Side-chain changes in a minibinder directed at transcription factor IIB

Target, a eukaryotic protein annotated as transcription factor IIB: MFKNTFQSGFLSILYSIGSKPLQIWDKQVKNGHIKRITDGDIQSSVLEIMGTNVSTNFITCPADPQATLGIKLPFLVMIIKNLKKYFTFEVQVLDDKNVRRRFRASNYQSTTRVKPFICTMPMRLDEGWNQIQFNLSDFTRRAYGTNYIETLRVQIHANCRIRRIYFSDRLYSEEELPPEFKLFLPIQKTS

Starting minibinder, 63 residues: PFKSEQELFEFVKKEYPKLFKSWTDDQIKAFLIINGQKYLTLFQKKGEREAYNLFKSILEKYQ

Predicted complex (target, then binder):
Amino acid sequence: MFKNTFQSGFLSILYSIGSKPLQIWDKQVKNGHIKRITDGDIQSSVLEIMGTNVSTNFITCPADPQATLGIKLPFLVMIIKNLKKYFTFEVQVLDDKNVRRRFRASNYQSTTRVKPFICTMPMRLDEGWNQIQFNLSDFTRRAYGTNYIETLRVQIHANCRIRRIYFSDRLYSEEELPPEFKLFLPIQKTS
Amino acid sequence: PFKSEQELFEFVKKEYPKLFKSWTDDQIKAFLIINGQKYLTLFQKKGEREAYNLFKSILEKYQ
């Protein structure tokens, strides 16, 4: 099937530096903002999502609510800054039972809860910038006993700053990544 | 009409530059993962003009 032809290596769905980082995304803002700003810690443009109500302020991909991503790559990697405020993200996947499963991770959830169509789980962020690596195949197997087929939608809520969101077929070292996938740009020392 | 995903990607970059103006390579690849099969199916059934018009109509939603 042609739909599977880009599905090796890595695939970026958001990069904060480029032209129109939200090109394939839609957004919703009620009270707060979604805008590109310069982050002082990395001296570079990032996307900031802020809001008083986490549930009403988000970006979602694909932009068309009737479309799905169809990404089979099993690792979701996000470079996100902890703003010391409530934060949530969601990923919806299709499993081999043809069931749409939603994984919701938040920093205000204390325990994992598994329901037939949604699994909610705690997520802890270190101070500052974080690289979150989410093994979708592993989570689908652990939560539901089923096999991951593909990602249907990614949704990122307030409150955070985003550098990059991408998928990969395995974990890649910093040396293996193109410059735009690296945590810091070449003008800064990596830690 | 295309032997690989890379051929379609290179084709749309070369032949449809105005349609994907300001799109990065990764954004175009994501768009093709989402929509490329419909393009290929329509291309084979009705030709490139109809497949192009499909992409144009979809891309208007990203405005």

The site consisted mostly of target loops: the N-terminal segment M1 to Q7, a loop bearing K20, Q23 and I24, and a stretch between P62 and I71. Target L11, S12 and I13 lay in a strand. In the starting design, the first of the binder's three helices lay against the target's N-terminal segment, the second ran across the site, and the end of the third reached target Q23, I24, A63 and D64.

All structures and binding outcomes described here were computed, and none was measured. In each round, changes were made to the working design, meaning the best variant up to that point.

Round 1. With A30V, the complex was predicted to be far tighter than with the starting design. In helix 2 of the binder, alanine had only grazed target I24, whereas valine packed against both L11 and I24. Binder Q27 also gained contact with target I24, while a backbone hydrogen bond from binder Y62 to target Q23 was lost. The added methyl groups probably filled a hydrophobic space that alanine had left open. A30V was carried forward.

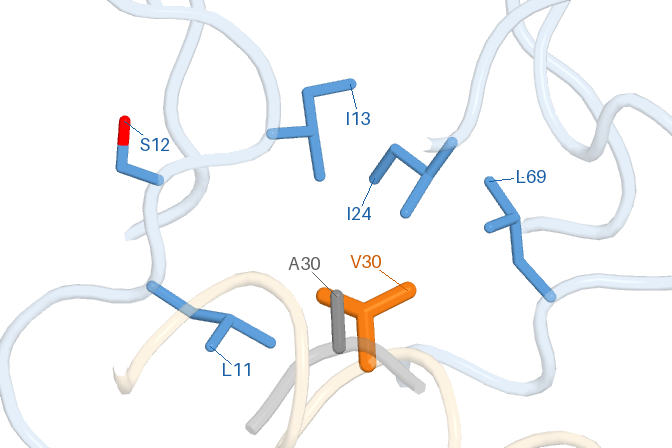
A30V, with the old side chain in gray, the new one in orange and target L11, S12, I13, I24 and L69 in blue. Throughout, dashed lines are the polar contacts of just the one model drawn; the discussion ignores those that don't recur across predictions.

Round 2. L32I was predicted to impair binding severely and was not kept. The leucine, in helix 2, had rested against target F6, and the variant could not be placed reliably on the target. Isoleucine is equally large but branches closer to the backbone, which may have suited the helix or the aromatic contact less well.

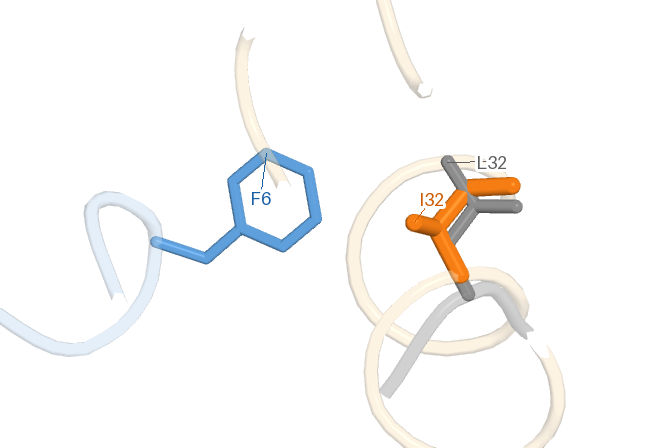
L32I beside target F6, with the variant superimposed on the working design's pose.

Round 3. The modelled grip of the Q6K and D26S variant loosened greatly, and the pair was dropped. Binder Q6, in helix 1, had made a backbone hydrogen bond to target T5. Binder D26, in helix 2, had lain against target S12 and hydrogen-bonded to its backbone. No dependable arrangement emerged for the variant. A short, neutral serine might not reproduce the aspartate's bond, but the effects of the two changes could not be separated.

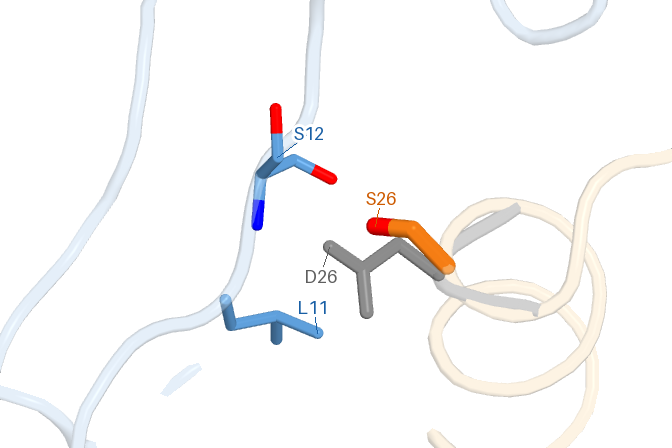
D26S near target L11 and S12, overlaid on the working design's pose.

Round 4. The computed affinity of the Q6I variant was about the same as that of the working design, which was retained. The backbone hydrogen bond to target T5 was no longer seen, and isoleucine only brushed target T5 and F6. This suggested that neither that bond nor the glutamine side chain contributed much.

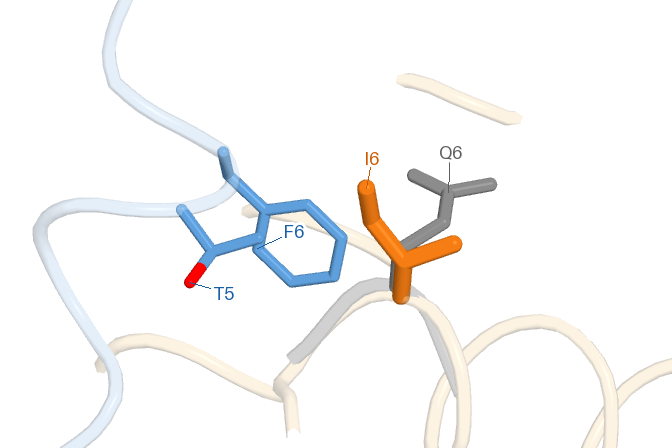
Q6I with target T5 and F6.

Round 5. The F9H variant was predicted to be a much weaker binder than the working design and was set aside. Binder F9, in helix 1, had packed against target F6, and with histidine the binding geometry became uncertain. The smaller, more polar ring was presumably a poor partner for the target's nonpolar phenyl group.

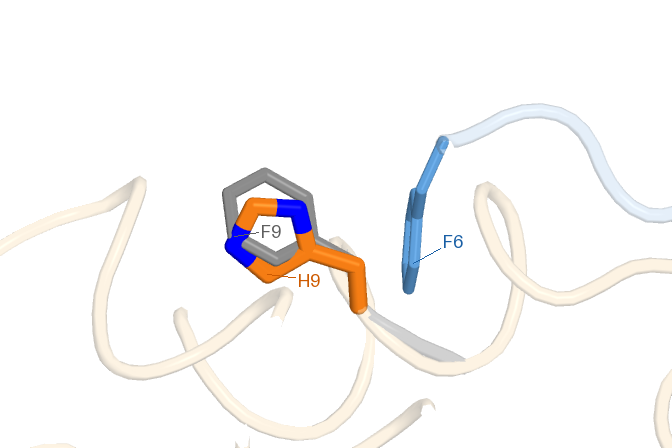
F9H next to target F6, with the variant placed on the working design's pose.

Round 6. The complex bearing W23F and V30A was modelled as far looser, so the working design stood. In the loop before helix 2, binder W23 had spanned target Q23 and I24, but phenylalanine reached only Q23. Alanine at binder position 30 kept just a glancing contact with target L11 and I24. Binder Q27 also lost its packing against target I24, as did binder F9 and L32 against target F6. The decline agreed with round 1, whose change was undone here, and the separate cost of W23F remained unknown.

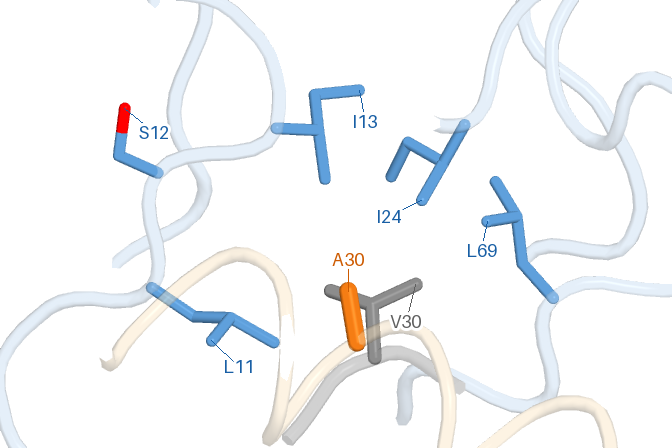
V30A among target L11, S12, I13, I24 and L69.

Round 7. E48D greatly impaired predicted binding and was discarded. Binder E48, in helix 3, had no persistent contact with the target, and the variant gave no trustworthy pose, so contacts did not explain the result. One possibility was that aspartate, which favors helices less than glutamate does, unsettled the binder's fold.

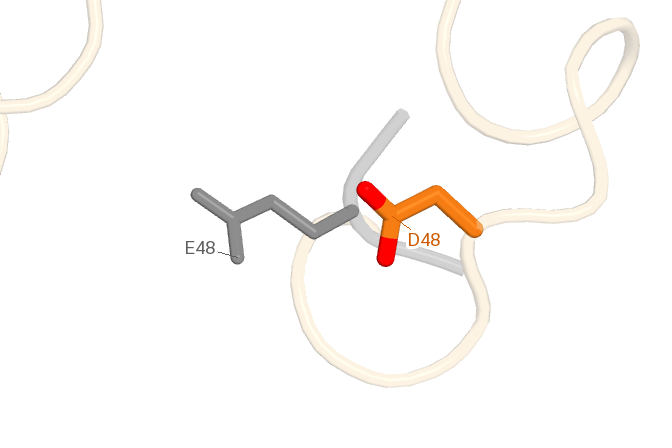
E48D superimposed on the working design's pose, with no target residue near enough to be drawn.

Round 8. With S4F and L40I, the binder's computed grip loosened sharply, and neither change was kept. Binder S4, in the loop before helix 1, had skimmed target F2, K3 and T5, and phenylalanine there packed against F2. In helix 2, binder L40 had packed against that same target ring, but isoleucine made no lasting contact. The new aromatic contact may have failed to make up for the lost one, or may itself have been disruptive.

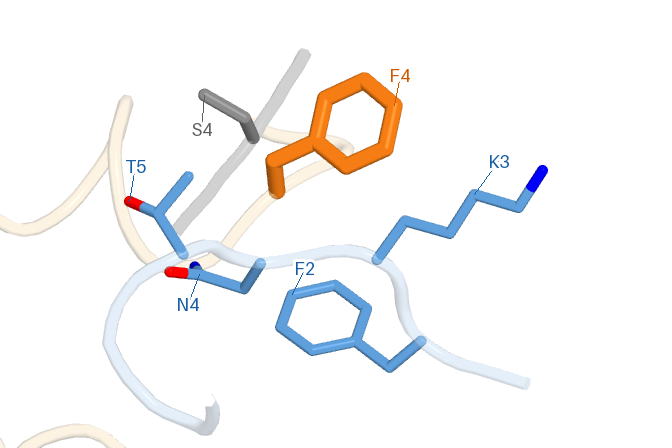
S4F with target F2, K3, N4 and T5.

Round 9. The V30Y variant's predicted affinity was far lower than that of the working design, and valine was retained. Valine had fitted against target L11 and I24, whereas the tyrosine variant could not be positioned with confidence. The space that accepted a small branched side chain was probably too confined for a phenol ring.

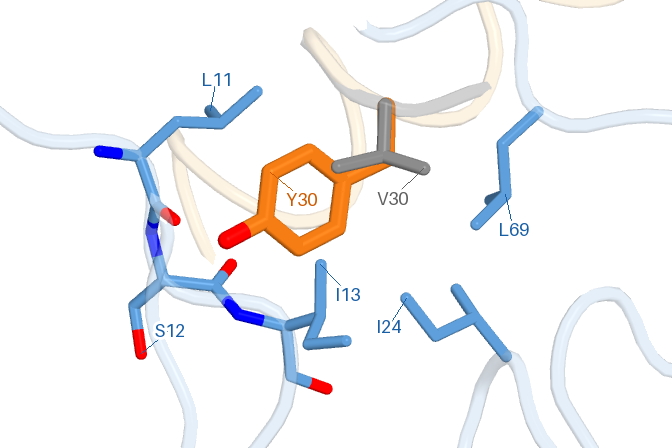
V30Y laid over the working design's pose, among target L11, S12, I13, I24 and L69.

Round 10. The variant carrying L8M and I33F was expected to be a much weaker binder and was not taken further. Binder L8, in helix 1, had contacted target F2, and binder I33, in helix 2, had sat against target F6 and G70. The variant's placement was unresolved. Packing against glycine brings a side chain close to the target backbone, so phenylalanine may have lacked room, although the more flexible methionine could also have been responsible.

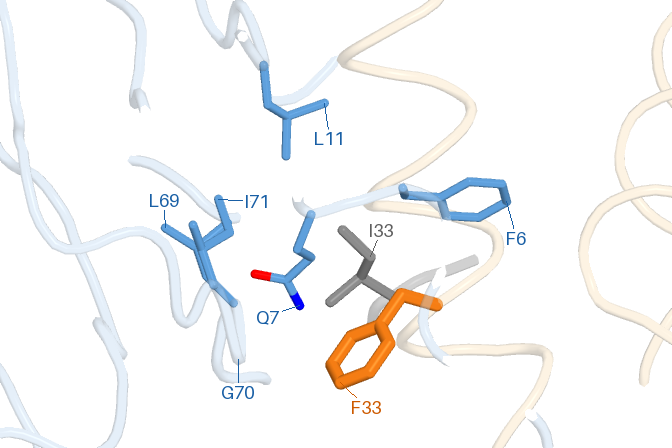
I33F on the working design's pose, with target F6, Q7, L11, L69, G70 and I71.

Round 11. With Q27F and I33H, the predicted complex was far looser, and both changes were rejected. Binder Q27, in helix 2, had hydrogen-bonded to the backbone of target K20 and packed against Q23 and I24. Phenylalanine has no side-chain group for such a bond, and histidine put a polar ring where binder I33 had met target F6 and G70. Either could have accounted for the loss, and no reliable structure was available to distinguish them.

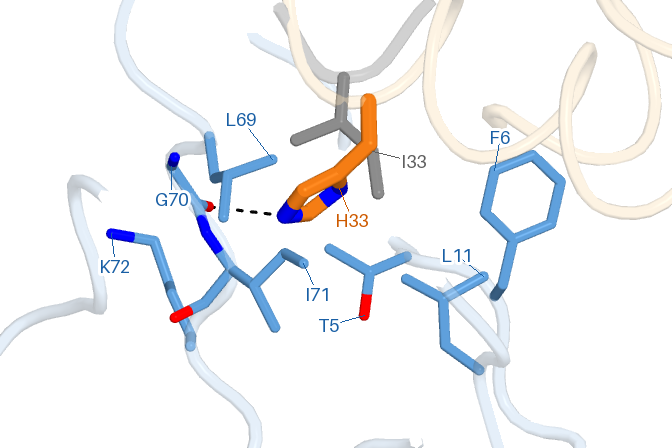
I33H with surrounding target residues, including F6, L11, L69, G70 and I71.

Round 12. V30L was computed to impair binding heavily, and the working design was unchanged. Valine's packing against target L11 and I24 gave way to an ill-defined binding mode. Since leucine is also hydrophobic, the likely difficulty was its length or shape. Together with the alanine and tyrosine variants, this pointed to a narrow size preference at binder position 30.

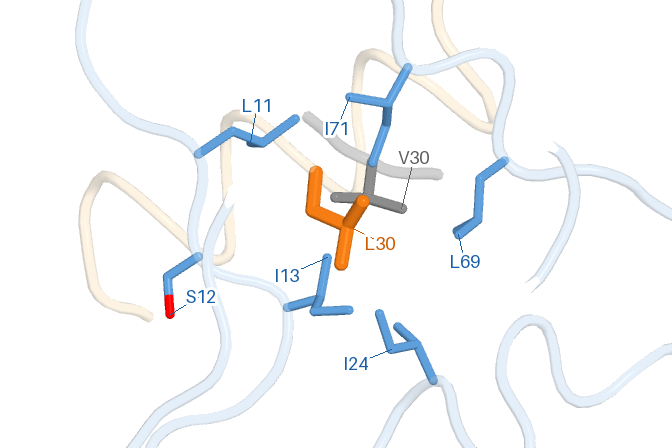
V30L with target L11, S12, I13, I24, L69 and I71.

Round 13. The modelled grip of the N35Y variant on the target tightened. The asparagine, in helix 2, had made no consistent target contact, whereas tyrosine packed against target A67. Its longer, aromatic side chain apparently bridged a gap to that loop and extended the interface. N35Y joined A30V in the working design.

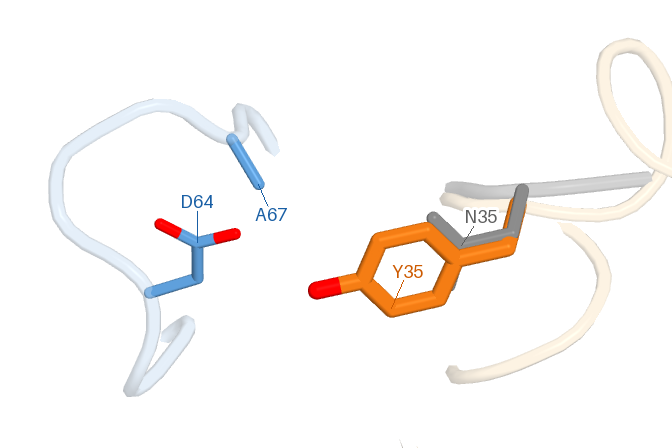
N35Y with target D64 and A67.

Round 14. The K29Y variant's expected affinity was much lower than that of the working design, so lysine stayed. Binder K29, in helix 2, had lain against target F6. Tyrosine kept that contact and reached target L11, and binder Y35 gained a hydrogen bond to target D64. However, binder L32 and I33 both lost their packing against target F6. The bulky ring may have disturbed a hydrophobic cluster worth more than the contacts gained.

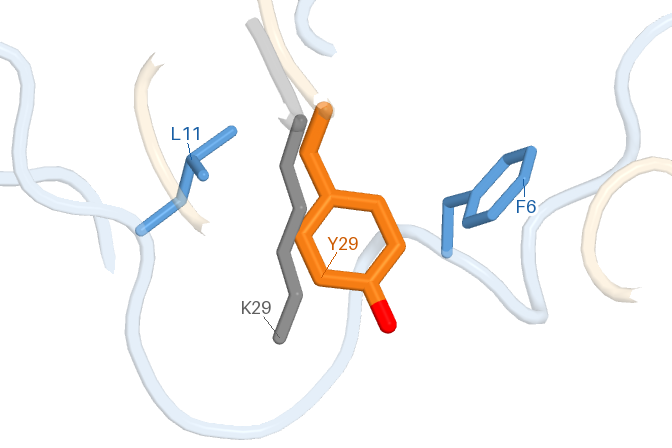
K29Y with target F6 and L11.

Round 15. The variant with S22G and Q37K was predicted to be a stronger binder than the working design. Binder S22, in the loop before helix 2, had lightly touched target S19, K20 and Q23, and glycine grazed only S19. In helix 2, binder Q37 had scarcely reached target F2, whereas lysine packed against it. The lysine's methylene chain may have covered the ring better, and glycine may have eased the turn of the loop, but neither change was tested alone. Both were carried forward.

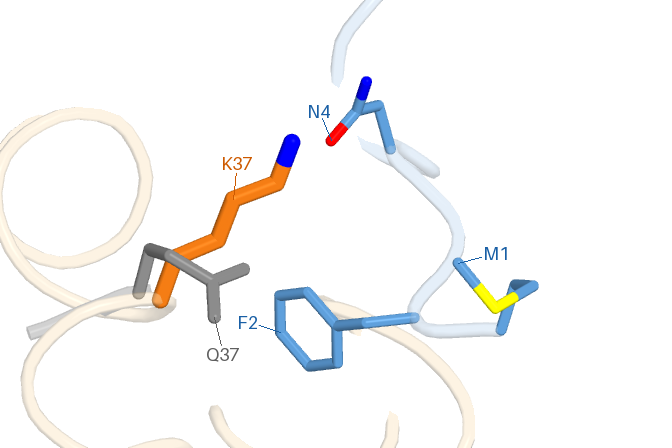
Q37K with target M1, F2 and N4.

The best design overall combined S22G, A30V, N35Y and Q37K: PFKSEQELFEFVKKEYPKLFKGWTDDQIKVFLIIYGKKYLTLFQKKGEREAYNLFKSILEKYQ

It was predicted to bind far better than the starting design, and its interface was modelled with confidence. In that structure, binder Y35 both packed against target A67 and hydrogen-bonded to target D64.

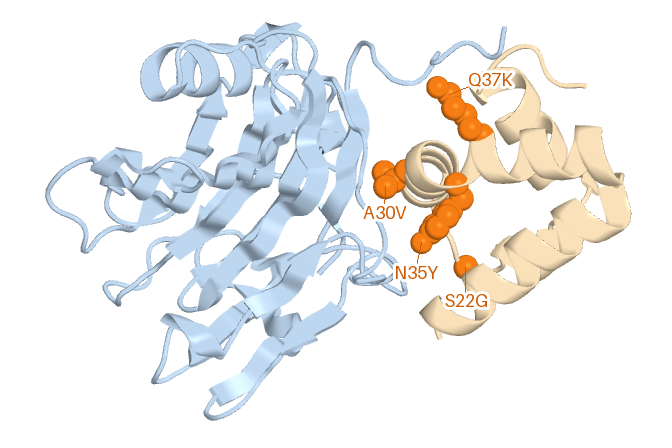
The whole final complex, with the target in pale blue, the binder in pale orange and the side chains that differ from the start as orange spheres.

Taken together, the predictions favored a binder whose second helix fitted closely against the target's nonpolar side chains. The clearest preference was for valine at binder position 30, against target L11 and I24, where alanine seemed too small and leucine and tyrosine too large. Target F6 was best accommodated by binder F9, K29, L32 and I33, and target F2 was covered by the aliphatic portions of binder L8, K37 and L40. A side chain reaching target A67, as tyrosine did from binder position 35, was also favored, while G22 and K37 were supported only as a pair.

Around these contacts, the favored design used polar side chains at binder E5, D26 and Q27 to hydrogen-bond to the target backbone, aromatic W23 and Y62 to cover target I24, and binder I34 to meet target P62 and L69, although their individual contributions were not isolated. The predictions argued against a polar ring at binder position 9, a bulky ring at 29, isoleucine in place of leucine at 32, and aspartate at 48, even though that position lay away from the target. Rings at binder position 33 and isoleucine at 40 also fared poorly, but only in combination with other changes. In general, the predictions favored contacts that were added without disturbing the packing around target F2, F6 and I24.